# Mutations in a minibinder against a Neomicrococcus N-acetyltransferase domain-containing protein

Target, the N-acetyltransferase domain-containing protein from Neomicrococcus: MSDDQFSVHFADHPSRFELRDGDKAIGEARFKDVEVDGQAQRIFYHTVVSEEYGGQGLAGRLAAYALQRAEAENRVVVPVCPYIKAYVAKHPEYQTNSTAAQPRHLELLNSGGK

Starting minibinder: MKNSIKDFFEEYEYMFEEFLKDLKETKDKLSKEFIIELFESFLSSFAQTLSSYLSEEEMEEYENNDELKERYKNIIEKFTKEFLEVIIQ

The predicted pose of the binder on its target:
């Protein structure tokens, strides 16, 4: 018998991993794929989980999913989002596929955000 | 995985320092609207982590400690002051 209540799905416009309770969207990690210095990168810039679902470790589950997907897709993680930045700092297994956000990443988000 | 409230505050203070450093370097190339959105997103993440992302045990620690509540308030005031100093230049 399966009790898998929570799932994570890719969604577009904007590109994001969407956390769901059944069919209900309850959180997301938004990203932008870029190429910097010949390297494929994924910039994570917004992570949110609905307040009513807080305290259940769901933001960490979403972050772990997002980081694992970036690795599987051969994209280096760039954490602009403070939550994912802190998550990487606490989980050494994700640090080798991550690089620090730099001013140019903010510029890339700004140009796509217009 | 273990998060104390003290570690959480220190992490956000450090991340804010890095945010301001990056912002100072590139703000002339960013719209003012986007700069404000970045700061609001940072503050929102800080508040949401405290209220929604921490474990029930960590939230109980915070709610029962007046010194931690005052420290949170002081950190927000410091972030706001330092951000304003950067964008006013």
């Amino acid at each position: 018998m399966s009790d898998d209540q929570f799932s994570v799905h890719f969604a577009d416009h904007p590109s994001r991993f969407e956390l769901r309770d059944g069919d209900k969207a309850i959180g997301e990690a938004r990203f932008k794929d870029v190429e910097v210095d010949g390297q494929a990168q994924r910039i994570f810039y917004h992570t949110v989980v609905s307040e009513e679902y807080g305290g259940q470790g769901l933001a960490g589950r979403l972050a772990a999913y997002a980081l694992q997907r970036a690795e599987a897709e051969n994209r280096v993680v760039v954490p602009v989002c403070p939550y994912i930045k802190a998550y990487v700092a606490k989980h050494p297994e994700y640090q080798t596929n991550s690089t620090a956000a730099q001013p140019r990443h903010l510029e890339l988000l700004n140009s796509g955000g217009k | 995985m273990k998060n104390s409230i003290k570690d959480f505050f220190e992490e956000y203070e450090y991340m804010f320092e890095e945010f301001l450093k990056d912002l100072k370097e590139t703000k002339d190339k960013l719209s003012k609207e986007f700069i404000i959105e970045l700061f609001e997103s940072f503050l929102s993440s800080f508040a949401q982590t405290l209220s929604s992302y921490l474990s029930e045990e960590e939230m109980e620690e915070y709610e029962n400690n007046d010194e931690l509540k005052e420290r949170y308030k002081n950190i927000i005031e410091k972030f706001t002051k330092e951000f304003l100093e950067v964008i006013i230049q």

All structures and binding changes described here were computed, and none was checked by experiment.

## L30R

L30R strongly underperformed the starting design in silico. Binder Leu30, in the loop after helix 1, had rested against target Leu106, Glu107 and Asn110, whereas the arginine variant could not be placed reliably. A long, charged side chain probably suited this site poorly.

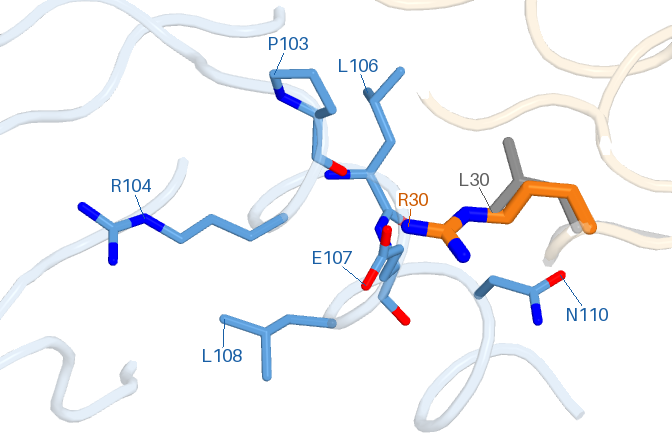
L30R laid onto the earlier pose near target Leu106, Glu107 and Asn110, with the old side chain gray, the new one orange and target residues blue. Each close-up shows one of several predicted models, with close polar atoms joined by dashes; some don't hold up in repeat predictions, and the text doesn't count them.

## E18R+E25Y+S41Q

E18R+E25Y+S41Q was predicted to destabilize the complex. In binder helix 1, Arg18 gave up the salt bridge to target Lys85, and Tyr25 lost contact with target Pro103. Gln41 in helix 2, like the serine before it, only grazed target Tyr45 and His46. Placing arginine near lysine may have been costly, but no mutation was isolated.

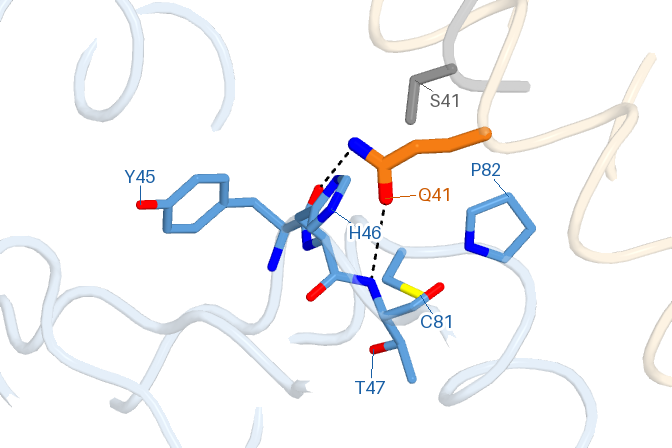
S41Q near target Tyr45, His46 and Thr47.

## Q48L

Q48L improved the modelled interface and became the incumbent. Gln48 in binder helix 2 had touched target Val48, while leucine settled among target Thr47, Val49, Ala59 and Tyr83. This largely nonpolar pocket probably favored a hydrocarbon side chain over an amide. Binder Ser41 also gained a hydrogen bond to the backbone of target Tyr45.

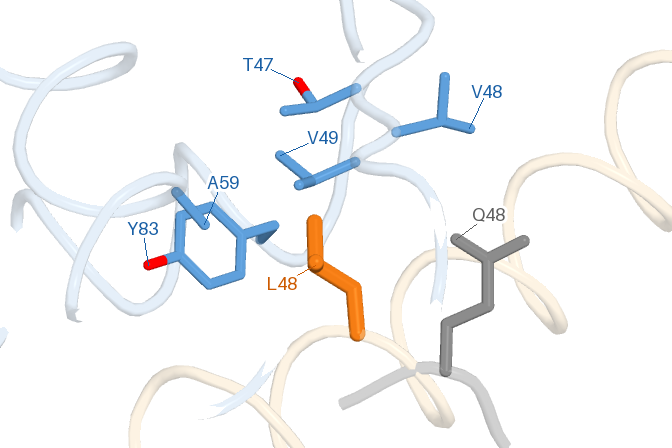
Q48L among target Thr47, Val48, Val49, Ala59 and Tyr83.

## S51Y

S51Y left predicted affinity essentially unchanged and was not kept. Both residues, in binder helix 2, hydrogen-bonded to target Gly55 from backbone to backbone. That bond required no particular side chain, and the ring added no steady contact.

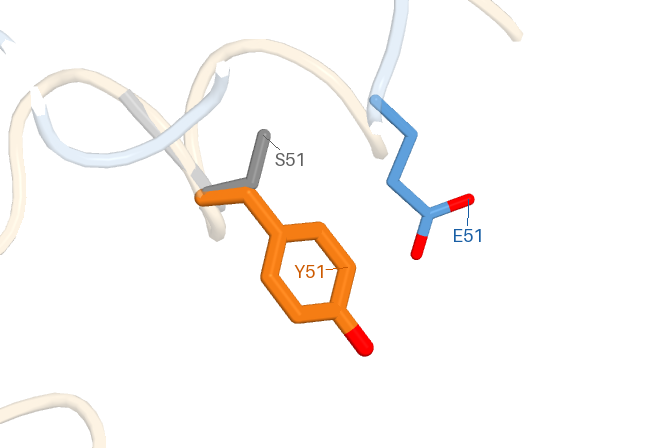
S51Y near target Glu51.

## L30F

With L30F, the modelled interface deteriorated sharply. No dependable binding arrangement replaced the one in which binder Leu30 met target Leu106, Glu107 and Asn110. Since phenylalanine is also nonpolar, the site seemed to demand leucine's size and shape as well as its hydrophobicity.

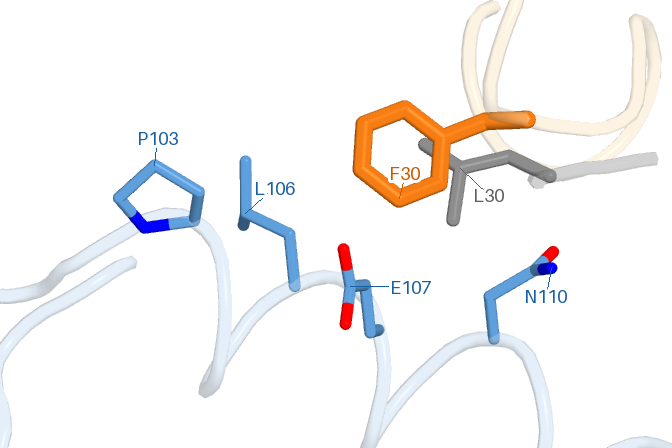
L30F beside target Pro103, Leu106, Glu107 and Asn110.

## D22W+L30S+F34L+L48Y

D22W+L30S+F34L+L48Y was expected to reduce affinity greatly, and its placement was uncertain. In the incumbent, binder Asp22 had touched target Pro103, binder Leu30 and Phe34 had covered the target helix around Asn110, and binder Leu48 had occupied the pocket by target Tyr83. With several sites disturbed together, the loss could not be assigned to one.

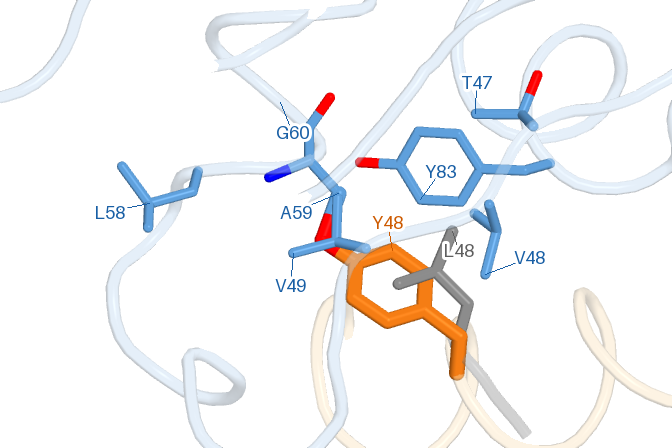
L48Y near target Thr47, Val49, Ala59 and Tyr83.

## L48Y

L48Y alone fell far short of the incumbent in silico. Binder Tyr48 retained target Val49, Ala59 and Tyr83 and hydrogen-bonded to the Ala59 backbone, but lost Thr47. The larger ring probably fitted the pocket badly, and the added bond did not compensate.

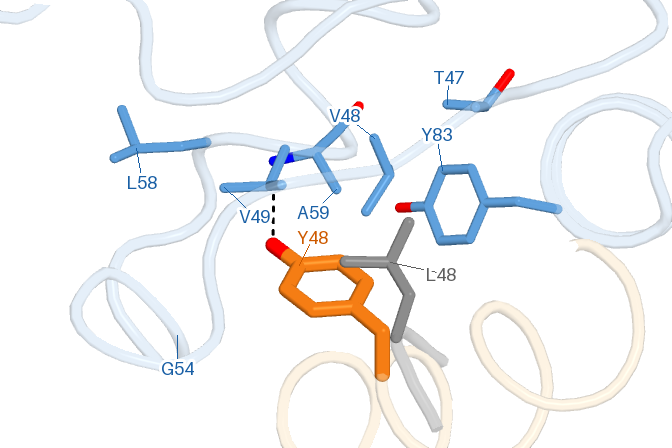
L48Y alone among target Thr47, Val49, Ala59 and Tyr83.

## S41E

S41E was predicted to stabilize the complex and was carried forward. Ser41 in binder helix 2 had hydrogen-bonded to target His46 and the Tyr45 backbone. Glutamate kept the His46 interaction, bonded to the Thr47 backbone instead and reached Cys81, suggesting that a longer hydrogen-bond acceptor suited this strand. Elsewhere, binder Glu37 formed a salt bridge with target Lys114 and binder Phe34 reached target Leu106, while binder Glu25, Thr26 and Tyr53 lost some packing.

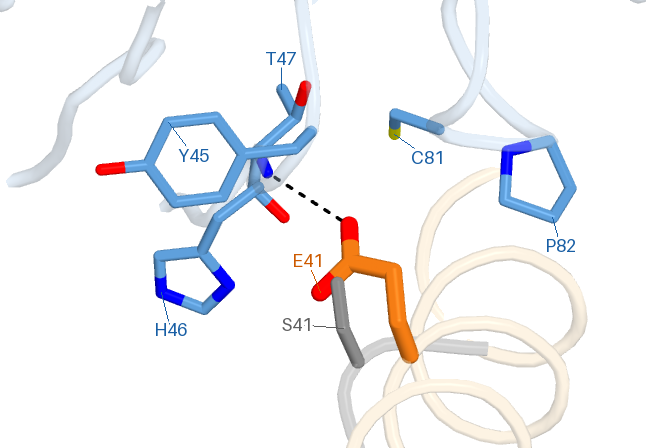
S41E beside target Tyr45, His46, Thr47 and Cys81.

## K29R

K29R performed much like the incumbent in silico and was set aside. At the end of binder helix 1, either side chain lay against target Glu107 and formed a salt bridge with it, consistent with the shared positive charge.

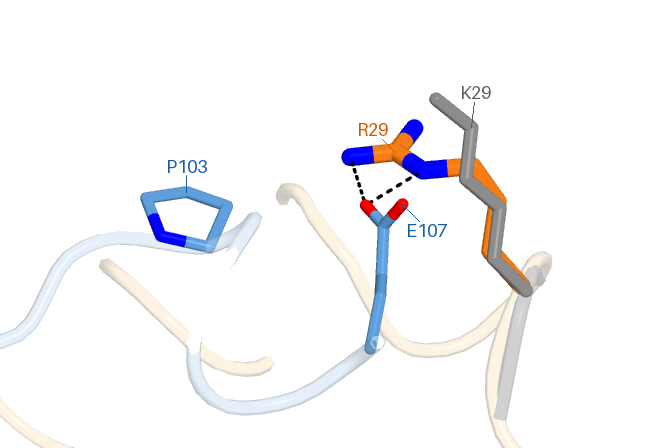
K29R near target Pro103 and Glu107.

## T26V

T26V had no appreciable effect on predicted stability and was not adopted. Thr26 in binder helix 1 had touched target Pro103, and valine, with a methyl in place of the hydroxyl, also reached Leu106 and Glu107. The broader contact brought no evident benefit.

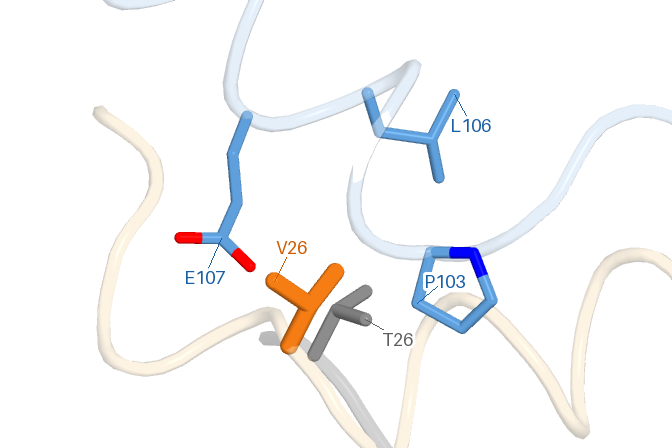
T26V against target Pro103, Leu106 and Glu107.

## L30P+L38G+S45I

L30P+L38G+S45I was predicted to destabilize the complex severely and yielded no trustworthy pose. Binder Leu30 and Leu38 had both contacted target Leu106, while binder Ser45 had sat against target Pro82 and Tyr83, bonding to the latter's backbone. Proline could have distorted the loop, glycine weakened helix 2, and isoleucine crowded a tight site, but these effects were not separated.

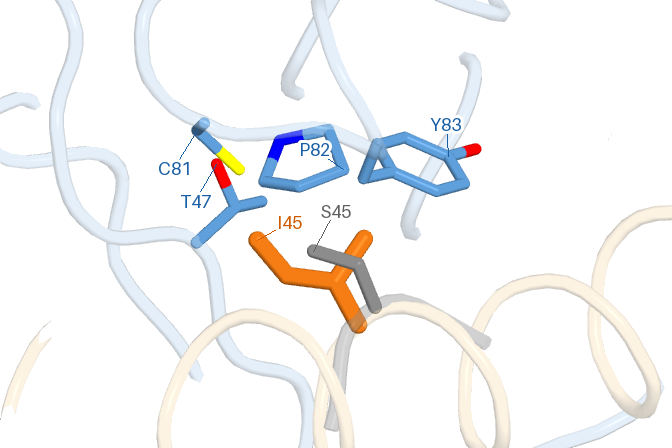
S45I laid onto the earlier pose near target Cys81, Pro82 and Tyr83.

## S4A+E11M+Y12F+T26V

S4A+E11M+Y12F+T26V, all in binder helix 1, outperformed the incumbent in silico and replaced it. Met11 traded a salt bridge with target Lys90 for packing on target Ala86. Phe12 engaged target Pro82 and Ala86, which tyrosine had only brushed. Val26 again spanned target Pro103, Leu106 and Glu107, and position 4 stayed clear of the target.

Because T26V alone had been neutral, better nonpolar coverage of target Ala86 was a plausible, though unisolated, explanation. The gain came despite loss of the salt bridge to target Lys114.

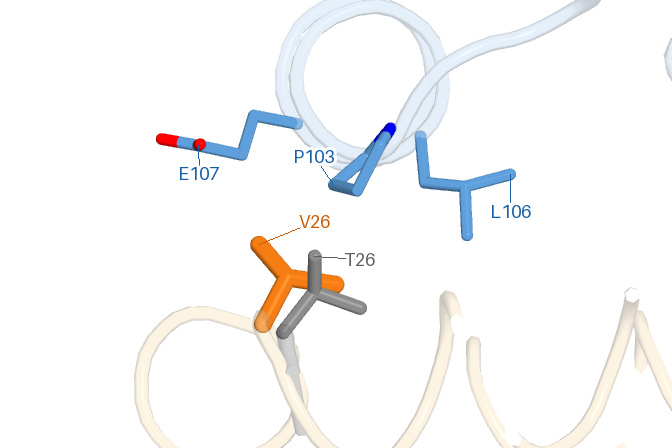
T26V in the combined variant, beside target Pro103, Leu106 and Glu107.

## T49A+S51D+Y53F

T49A+S51D+Y53F was expected to enhance affinity and became the incumbent. In binder helix 2, Ala49 rested on target Tyr83, which threonine had scarcely touched. Asp51 met target Gly54 and hydrogen-bonded to the Gly55 backbone. Tyr53 had contacted only target Lys90, whereas Phe53 also lay against Tyr83, Ala86 and Tyr87.

Removing hydroxyls may have let the helix sit closer to this aromatic surface, although the individual contributions remained unknown. Binder Phe12 meanwhile lost contact with target Pro82.

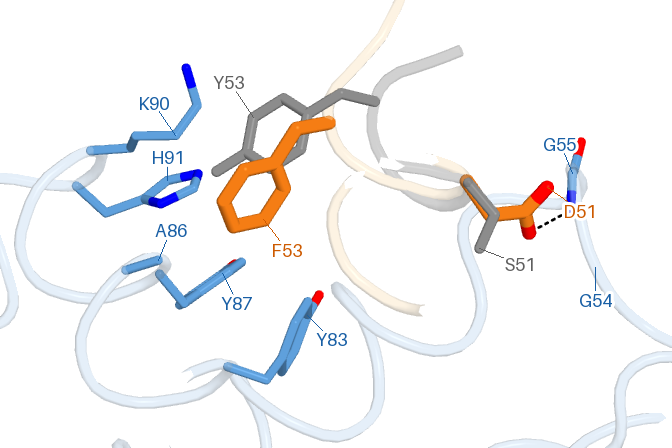
Y53F and S51D near target Gly54, Gly55, Tyr83, Ala86, Tyr87 and Lys90.

## F12V+D22S+S31Q+F53I

The modelled interface deteriorated greatly with F12V+D22S+S31Q+F53I. Binder Val12 no longer reached target Ala86, and binder Ile53 kept only Ala86 from its predecessor's contacts. Binder Ser22 still touched target Pro103, but Gln31 in the binder loop lost the side-chain hydrogen bond to target Asn110, retaining the backbone one. The smaller replacements for phenylalanine probably left gaps, though neither was tested alone.

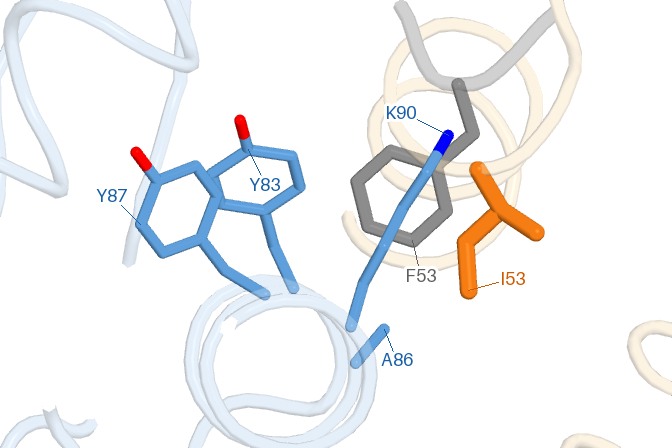
F53I beside target Tyr83, Ala86, Tyr87 and Lys90.

## E41H

E41H was expected to reduce affinity. Binder His41 still lay against target His46, but lost the hydrogen bonds to His46 and the Thr47 backbone, along with the Cys81 contact. Its ring apparently could not reproduce the reach and geometry of glutamate's carboxylate.

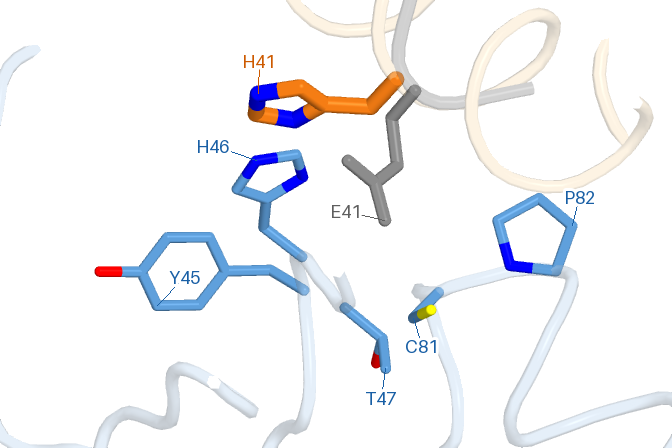
E41H near target His46, Thr47 and Cys81.

## V26I+L30M+E41D+F53Y

V26I+L30M+E41D+F53Y underperformed in silico by a wide margin. Binder Ile26 preserved valine's contacts, but Met30 lost target Glu107. The shorter binder Asp41 held target His46 without reaching Thr47 or Cys81, and binder Tyr53 again touched only target Lys90. Chemically conservative mutations thus eroded several sites at once, with no single cause established.

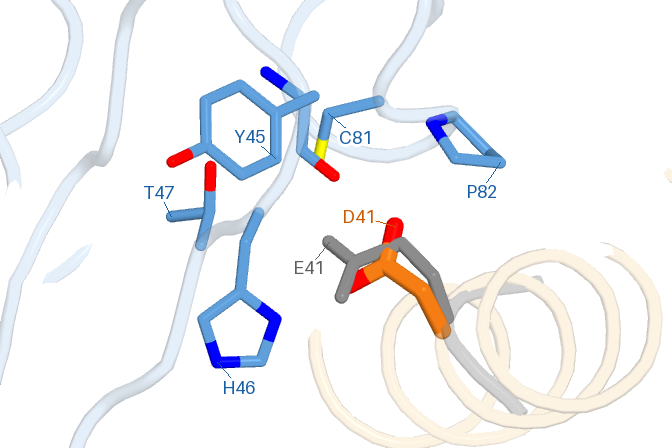
E41D near target His46, Thr47 and Cys81.

## M11R+L30H+E41F

For M11R+L30H+E41F, a large destabilization was predicted. Binder Arg11 lost target Ala86. Binder His30 touched target Glu107 and bonded to the Leu106 backbone, but neighboring Ser31 lost its bonds to target Asn110. Binder Phe41 lay on target Tyr45 and His46 without glutamate's hydrogen bonds. The result agreed with the sensitivity of positions 30 and 41 without distinguishing their effects.

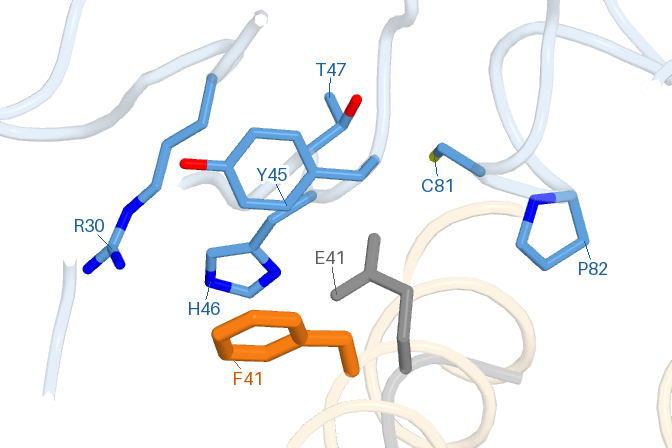
E41F near target Tyr45, His46, Thr47 and Cys81.

## S55T+N64T+N65S+T80K

S55T+N64T+N65S+T80K left the modelled interface about as good as before and was not retained. These binder positions, in loops and helices 3 and 4, made no persistent target contact before or after mutation, which probably explained their tolerance.

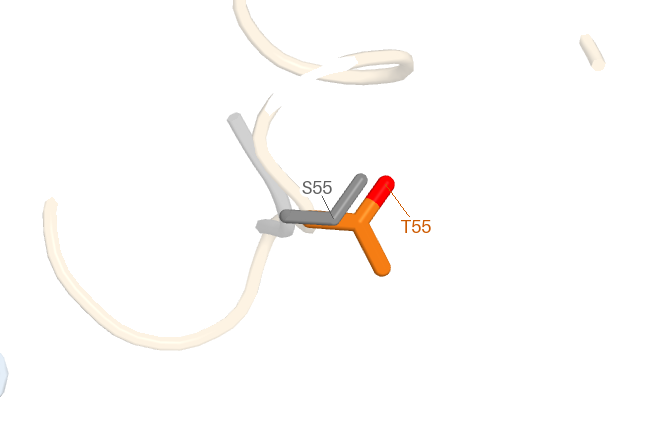
S55T, with no target residue close enough to be drawn.

## E25K

E25K made little difference to expected affinity, so the incumbent stood. Glu25 in binder helix 1 had rested on target Pro103, which lysine merely grazed. Neither that contact nor the sign of the charge appeared important.

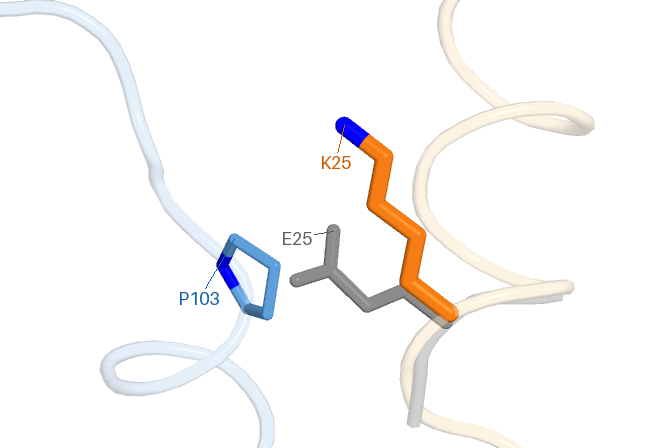
E25K near target Pro103.

## Final design

The best design carried S4A+E11M+Y12F+T26V+S41E+Q48L+T49A+S51D+Y53F. It far outperformed the starting design in silico, and its interface was predicted with confidence.

Final sequence: MKNAIKDFFEMFEYMFEEFLKDLKEVKDKLSKEFIIELFEEFLSSFALALDSFLSEEEMEEYENNDELKERYKNIIEKFTKEFLEVIIQ

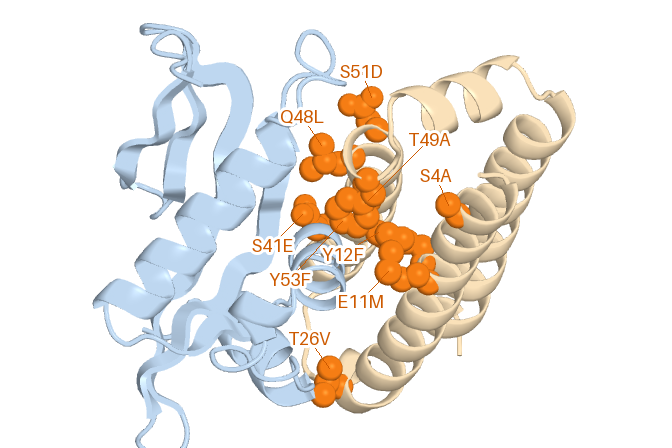
The final complex, with the target pale blue, the binder pale orange and side chains that differ from the start as orange spheres.

## What the predictions favored

Single mutations gave the clearest guidance. The predictions favored leucine at binder position 30 against target Leu106, Glu107 and Asn110; glutamate at binder position 41, long enough to bond to target His46 and the Thr47 backbone; and leucine at binder position 48, in the pocket of target Thr47, Val49, Ala59 and Tyr83.

Combined mutations supported nonpolar coverage of the target helix from Pro82 to Lys90, using binder Met11, Phe12, Ala49 and Phe53, with binder Asp51 bonding to the target Gly55 backbone. Binder Met15, Phe34, Leu38 and Phe42 supplied further packing, and Ser31, Ser45 and Ser52 supplied hydrogen bonds, though none was tested individually. Binder positions 25, 26, 29 and 51 tolerated the single mutations tried.

The predictions argued against replacing binder Leu30, since every variant that did so fared much worse, and against tyrosine at position 48 or histidine at position 41. Less directly, they disfavored shortening Glu41 or shrinking Phe12 and Phe53. Additional contacts or hydrogen bonds did not by themselves ensure higher predicted affinity.